A leucine on a surface loop marks the binding site on the target, a rhodanese domain protein from Brachyspira. Beside it lie an arginine-bearing loop and a helix displaying both polar groups and isoleucines. An 83-residue helical minibinder was modelled against this surface. No experimental measurements entered this work: all structures and effects on binding were computational predictions.

Target sequence: MKKALDLMSKSTNLVLLDVRTPEEYMGGSAPNSINIDVLNTDFKSKIDLLDKNKEYIVYCRSGNRSSIASSIMATNGFLHVYNLQNISYVDFVNAILTNRK

Starting binder sequence: SMLEDFLNVAIELREEGVSRKEFYSRMKNVAVFLFPLGLLPELGMSFDEKNMKSDLNRIFDVAQDMIDKGEDVSAEELKRRLQ

Here is the predicted structure of the unmutated complex.
Amino acid sequence: MKKALDLMSKSTNLVLLDVRTPEEYMGGSAPNSINIDVLNTDFKSKIDLLDKNKEYIVYCRSGNRSSIASSIMATNGFLHVYNLQNISYVDFVNAILTNRK
Amino acid sequence: SMLEDFLNVAIELREEGVSRKEFYSRMKNVAVFLFPLGLLPELGMSFDEKNMKSDLNRIFDVAQDMIDKGEDVSAEELKRRLQ
Repeated sequence: MKKALDLMSKSTNLVLLDVRTPEEYMGGSAPNSINIDVLNTDFKSKIDLLDKNKEYIVYCRSGNRSSIASSIMATNGFLHVYNLQNISYVDFVNAILTNRK
Repeated sequence: SMLEDFLNVAIELREEGVSRKEFYSRMKNVAVFLFPLGLLPELGMSFDEKNMKSDLNRIFDVAQDMIDKGEDVSAEELKRRLQ
């Protein structure tokens, strides 16, 4: 959590990547995040369109999907991937909102 | 581990109650990406074109049985039963 908040406060090149389903994403997500469902067939083709030199915070509901996604990204040339493993997106979003006060 | 993350996703899908067809589709998509990461030897599963459906159906059935019986539903226990 602390390292993720530090990255957000210091980086102008940071992308928040939500790897949950579109239905979950529309029901509530981190502000300014993008959604690419790791369980969907098009996951790899969509991440191939991203700038692999940017910094990414990858999150899901419980950490399992984001761990899979970050492993795939690492083997596909992404250089700076921070997996928000073991932290729920609800706790992460609340921490972001609190830190912006 | 990646294997534990994979099995936890399977458990989550069984707890959500998605159809067998949807479970297969979603787990197949992930399995294809994870093939090179060495999941196959630990489970005796190949996840190749010939065996993908039977391998994923077995995971579905075992995970669902654990849930139906009110047993310890964890990736560790699911792995043990698949081995």

The binder's first helix lay against target Arg61, Asn64, Ser67 and Ile68, while its second reached Leu39, Asn40, Thr41 and Ile72. Each variant was made from, and compared with, the baseline, meaning the best design up to that point. All mutations were in the binder.

## Variant 1: Val30Ile/Phe33Ile

In the second helix, Val30 rested against target Leu39 and Ile68, and Phe33 against Lys44 and Ile72. Replacing both with isoleucine was expected to enhance affinity, and this variant became the baseline.

Ile30 kept the valine's contacts and also reached target Val38. Ile33 retained Ile72 but left Lys44, and binder Leu34 now met Ile72 too. Aliphatic side chains may have fitted this nonpolar patch more closely, although the contribution of each mutation could not be separated.

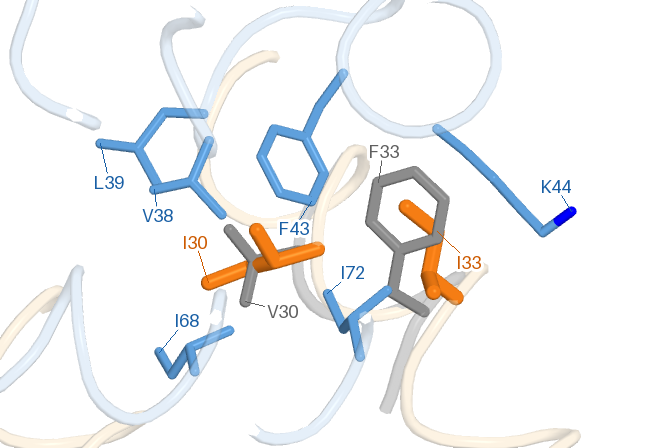
Val30Ile/Phe33Ile near target Val38, Leu39, Ile68 and Ile72, with old side chains in gray, new ones in orange and target residues in blue. In every panel, a dashed line is a polar contact in that particular model; the text counts only contacts that most of the models share.

## Variant 2: Met2Leu/Glu12Arg/Glu16Asp/Arg26Gln

Met2 touched target Ile68, and Arg26 touched Leu39. Glu12 and Glu16 formed salt bridges with target Arg61, and Glu12 also hydrogen-bonded to Asn64. Together, the four mutations were expected to reduce affinity sharply.

No reliable binding arrangement emerged. Charge reversal at position 12 was a plausible cause, since it would set a positive side chain against target Arg61, but the other mutations may have contributed.

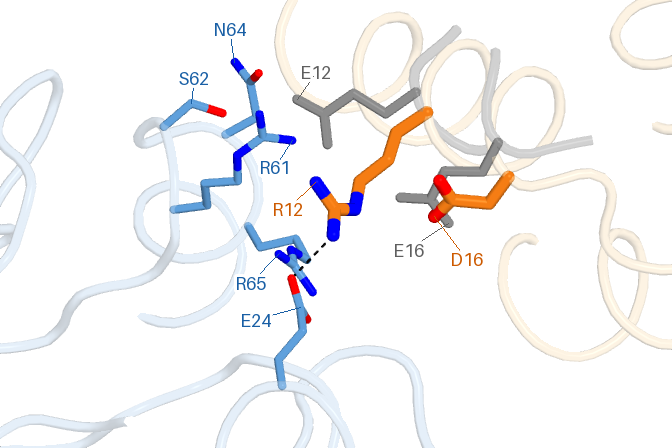
Glu12Arg and Glu16Asp beside target Arg61, Ser62, Asn64 and Arg65.

## Variant 3: Met2Val/Val9Met/Glu12Leu/Asn29Asp

Besides Met2 and Glu12, this variant altered Val9, which lay against target Leu39 and Asn64, and Asn29, which hydrogen-bonded to the Leu39 backbone and touched Asn40 and Thr41. A large reduction in affinity was predicted.

The binder could not be placed with confidence. Leucine cannot form a salt bridge, methionine might crowd the valine's space, and aspartate lacks asparagine's hydrogen-bond donor. Any of these could have mattered.

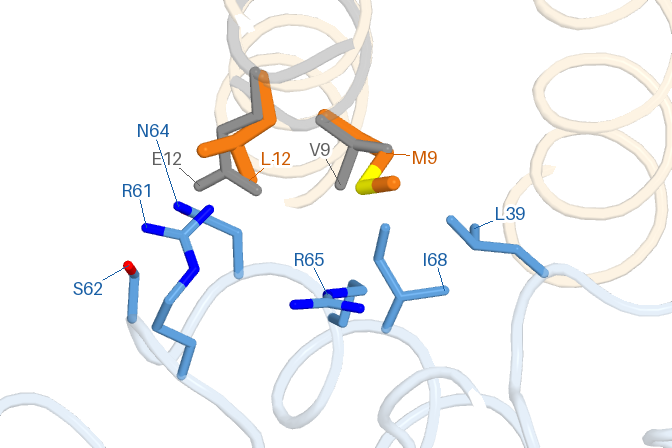
Val9Met and Glu12Leu near target Leu39, Arg61, Asn64 and Arg65, with the variant superimposed on the earlier design's pose.

## Variant 4: Asn8Glu

Asn8, in the first helix, packed against target Asn64 and formed a hydrogen bond with it. Glutamate here was expected to reduce affinity.

Glu8 still touched Asn64, but the hydrogen bond disappeared. Binder Glu12 also lost its bond to Asn64, while Asp5 gained one. A longer, charged side chain probably suited this polar cluster less well than the compact, neutral amide.

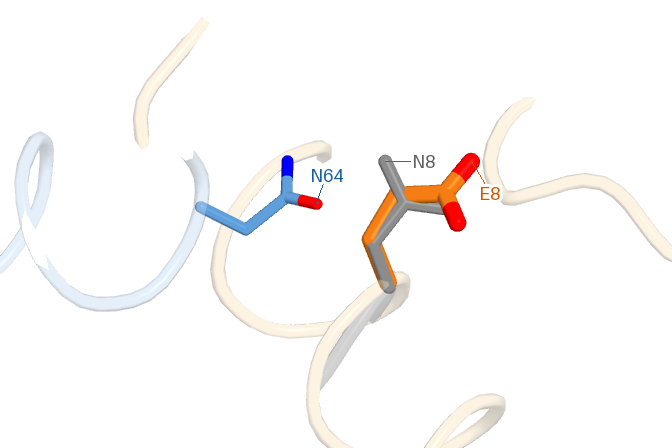
Asn8Glu next to target Asn64.

## Variant 5: Asp5Val

Asp5 hydrogen-bonded to target Ser67 and lay against Asn64 and Ile68. With valine in its place, affinity was expected to rise, and the mutation was carried into the baseline.

Val5 packed against Asn64, Ser67 and Ile68, and binder Glu12 gained a hydrogen bond to target Ser62. Covering a charged group carries a cost in lost hydration, so a small nonpolar residue beside Ile68 may have been worth more than the bond to Ser67.

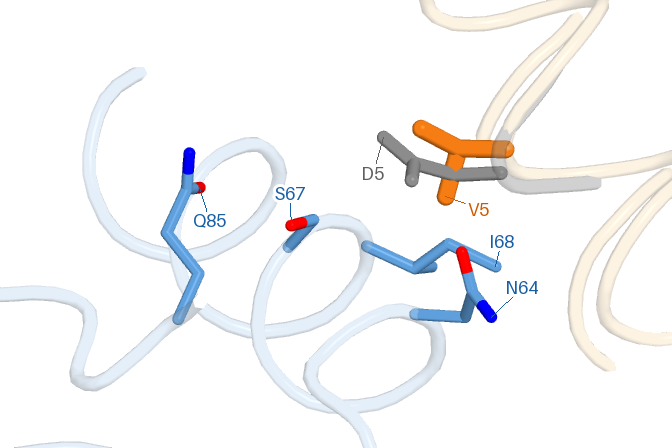
Asp5Val among target Asn64, Ser67 and Ile68.

## Variant 6: Val5Asp/Glu76Lys

Val5, resting on target Asn64, Ser67 and Ile68, reverted to aspartate. Glu76, in the fourth helix, had no persistent contact with the target. The pair was expected to reduce affinity.

Asp5 recovered its hydrogen bond to Ser67, while Glu12 lost its bond to Ser62. Lys76 made no lasting contact either, so the reversion was the likelier cause, in agreement with variant 5.

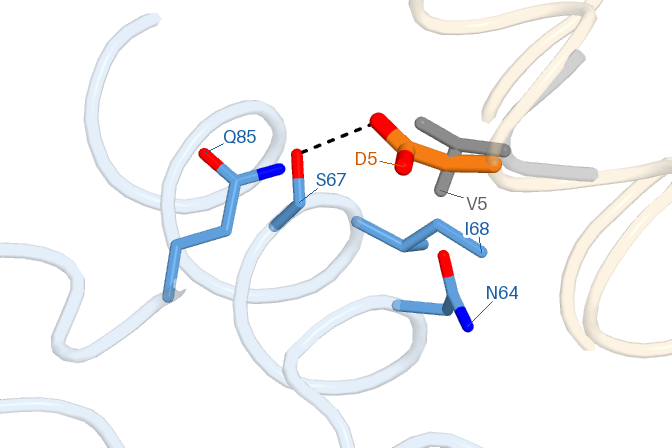
Val5Asp beside target Asn64, Ser67 and Ile68.

## Variant 7: Val5Asp/Glu16Asp/Phe35Gln/Leu39Tyr

The reversion at position 5 was now combined with three other mutations. In this baseline, neither Glu16 nor Phe35 touched the target consistently, and the binder's own Leu39, in a loop, met target Ser71. The combination was expected to enhance affinity, and all four mutations passed into the baseline.

Asp5 hydrogen-bonded to target Asn64 and Ser67, Asp16 formed a salt bridge with Arg61, and Val9 gained contact with Arg65. Tyr39 stayed against Ser71, Gln35 made no steady contact, and Glu12 lost its bond to Asn64. Since aspartate at position 5 had been less favorable than valine before, its accompanying mutations probably supplied the gain, perhaps through the added charge pairing. None was tested alone.

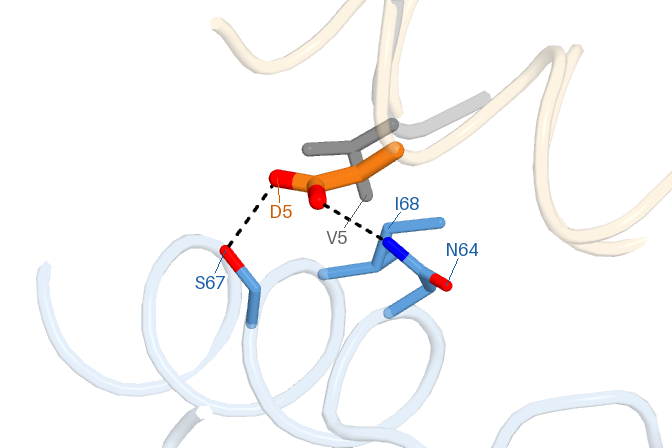
Val5Asp facing target Asn64, Ser67 and Ile68.

## Variant 8: Asp5Tyr/Arg26Phe

Aromatic residues replaced Asp5, which bonded to target Asn64 and Ser67, and Arg26, which lay against Leu39. The expected effect was a reduction in affinity.

Tyr5 touched Ser67 and Ile68 and hydrogen-bonded to target Gln85, but left Asn64. Phe26 retained contact with target Leu39, whereas Val9 lost it. The bulky rings may have shifted the neighboring packing, though neither could be singled out.

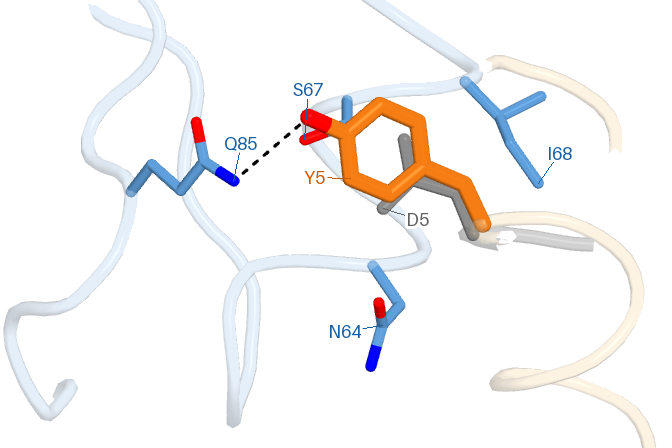
Asp5Tyr with target Asn64, Ser67, Ile68 and Gln85.

## Variant 9: Leu37Tyr

Leu37, in the second helix, only grazed target Thr75. Tyrosine at this position was expected to reduce affinity severely.

The modelling yielded no dependable complex. So faint an original contact did not explain the result; the larger ring may have crowded the edge of the interface or disturbed the binder's own packing.

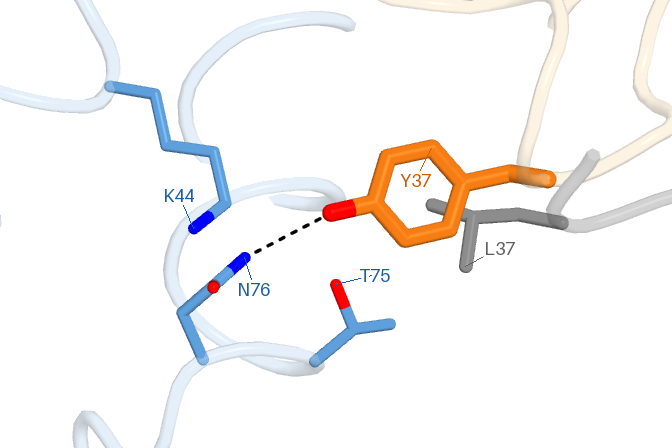
Leu37Tyr near target Lys44, Thr75 and Asn76.

## Variant 10: Asp16Glu/Asn29Gln

Asp16 paired with target Arg61, and Asn29 bonded to the Leu39 backbone while touching Asn40 and Thr41. Each was lengthened by one methylene group. Predicted affinity fell steeply.

Glu16 made no stable contact, and Val9 lost Arg65. Gln29 still packed against the target loop, but its hydrogen bond moved to the backbone of Asn40. Because earlier baselines had accommodated Glu16, the altered geometry at position 29 was the stronger suspect.

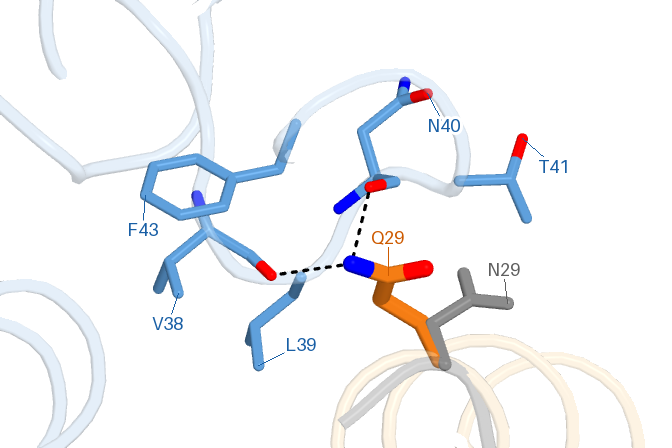
Asn29Gln against target Leu39, Asn40 and Thr41.

## Variant 11: Asp5Asn/Ile33Tyr

Asp5 bonded to target Asn64 and Ser67, while Ile33 rested on Ile72. These mutations were expected to leave affinity essentially unchanged, and the baseline was retained.

Asn5 kept the bond to Asn64 and merely packed against Ser67. Tyr33 touched Ile72 and Lys44, as the original phenylalanine had, and Ile30 lost Val38. Both positions appeared tolerant, although opposing effects might have cancelled.

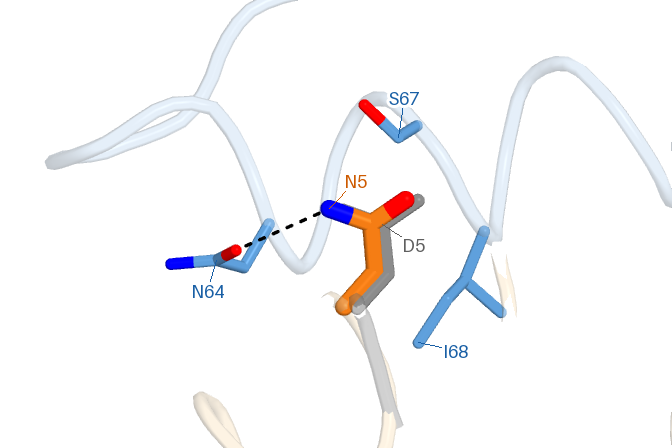
Asp5Asn alongside target Asn64, Ser67 and Ile68.

## Variant 12: Val9Asp

Val9 sat in the middle of the first helix's binding face, against target Leu39, Asn64 and Arg65. Aspartate was expected to cause a large loss of affinity.

No convincing bound structure was obtained. Despite the nearby arginine, this location probably required a nonpolar group: a carboxylate would give up water without complementing target Leu39.

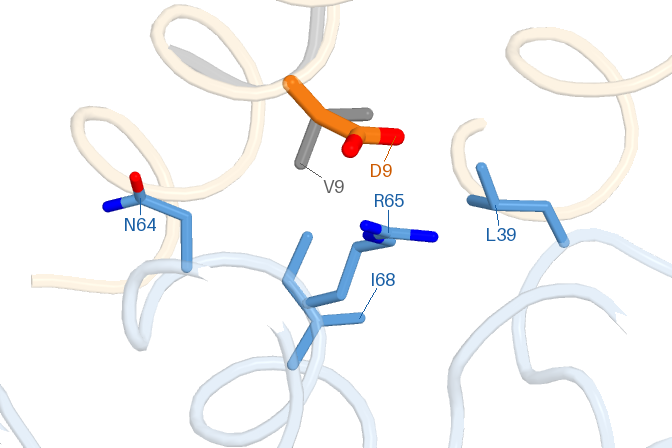
Val9Asp near target Leu39, Asn64, Arg65 and Ile68, with the variant overlaid on the earlier design's pose.

## Variant 13: Asn29Leu

Asn29 lay along target Leu39, Asn40 and Thr41, hydrogen-bonding to the Leu39 backbone. Exchanging it for leucine was expected to reduce affinity greatly.

The binder's position became uncertain. Leucine resembles asparagine in size but has no side-chain hydrogen-bonding group, suggesting that the backbone bond was important. The variants containing aspartate or glutamine here were consistent with a need for this particular amide.

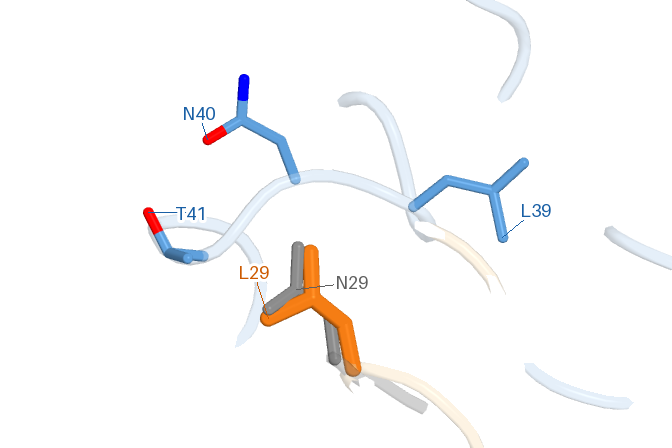
Asn29Leu beside target Leu39, Asn40 and Thr41.

## Variant 14: Ile30Val/Tyr39Leu

Ile30 touched target Val38, Leu39 and Ile68, and binder Tyr39 touched Ser71. Restoring both starting residues was expected to have little effect on affinity, so the baseline stood.

Val30 no longer reached Val38, and binder Leu39 had no consistent target contact. The extra reach of isoleucine and tyrosine therefore seemed dispensable in this background.

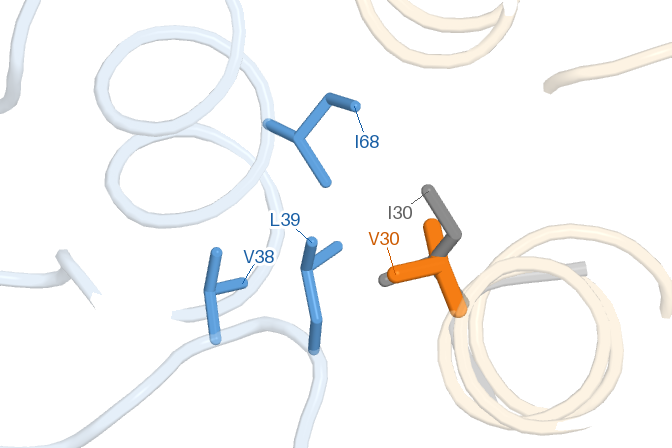
Ile30Val with target Val38, Leu39 and Ile68.

## Variant 15: Asn8Asp/Leu34Arg

In this baseline, Asn8 packed against target Asn64, and Leu34 against Ile68. Introducing charges at both positions was expected to lower affinity drastically.

The complex could not be modelled reliably. Arginine would be poorly suited to the hydrophobic surface around Ile68, but an acid at position 8 had already been unfavorable in variant 4, so both mutations were plausible contributors.

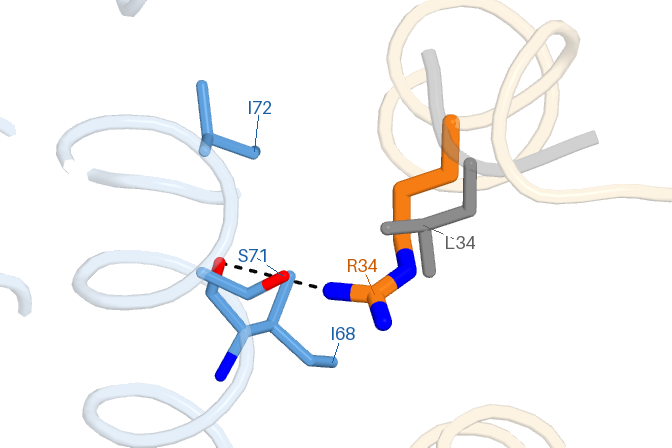
Leu34Arg near target Ile68, Ser71 and Ile72.

## Variant 16: Ile30Pro/Leu37Ile

Both residues belonged to the second helix, where Ile30 lay against target Val38, Leu39 and Ile68, and Leu37 brushed Thr75. A major reduction in affinity was expected.

Neither new residue held a target contact, and Asp5 lost its interactions with Asn64, Ser67 and Ile68. Binder Val32 and Gln35 instead met target Leu39 and Ile68, respectively, indicating a different binding arrangement. Proline lacks the backbone NH needed for helical hydrogen bonding and probably disrupted this face, although Leu37Ile may have contributed.

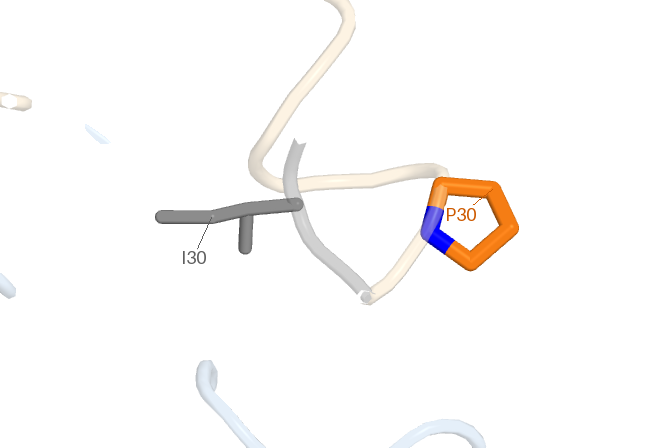
Ile30Pro, with the old binder superimposed on the new pose and no target residue close enough to be drawn.

## The resulting design

Variant 7 was the best design overall, with a confidently modelled interface and a predicted affinity far above that of the starting binder. It carried Glu16Asp/Val30Ile/Phe33Ile/Phe35Gln/Leu39Tyr, position 5 having returned to its original aspartate.

Final binder sequence: SMLEDFLNVAIELREDGVSRKEFYSRMKNIAVILQPLGYLPELGMSFDEKNMKSDLNRIFDVAQDMIDKGEDVSAEELKRRLQ

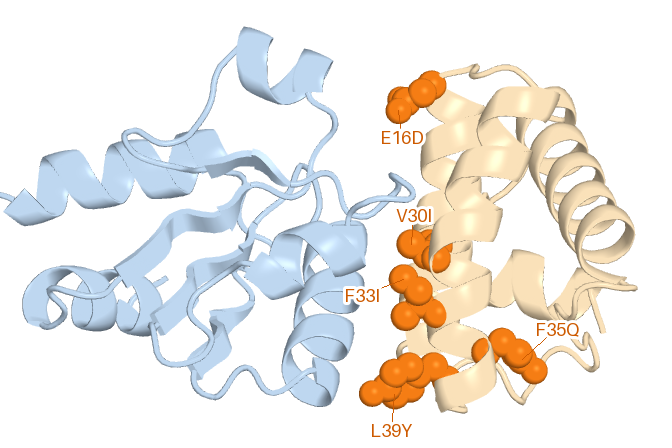
The final complex, with the target in pale blue, the binder in pale orange and side chains that differ from the start as orange spheres.

The predictions favored a binder that covered target Leu39, Ile68 and Ile72 with nonpolar side chains: valine at position 9, isoleucine or valine at 30, leucine at 34, and isoleucine or possibly tyrosine at 33. Asn29, bonded to the target Leu39 backbone, and Val9 had the clearest support, since a single mutation at either caused a large predicted loss.

Around this core, the predictions favored acids at positions 12 and 16 facing target Arg61 and Arg65, although these were changed only in combinations, and asparagine at 8 beside Asn64. Position 5 accepted compact residues, with valine preferred over aspartate in the one direct comparison. They argued against a charge at 9, an acid at 8, tyrosine at 37 and replacement of Asn29. On the less direct evidence of combined mutations, they also disfavored removing the acid at 12, adding a charge at 34, placing aromatic rings at 5 and 26 together, and introducing proline into the second helix.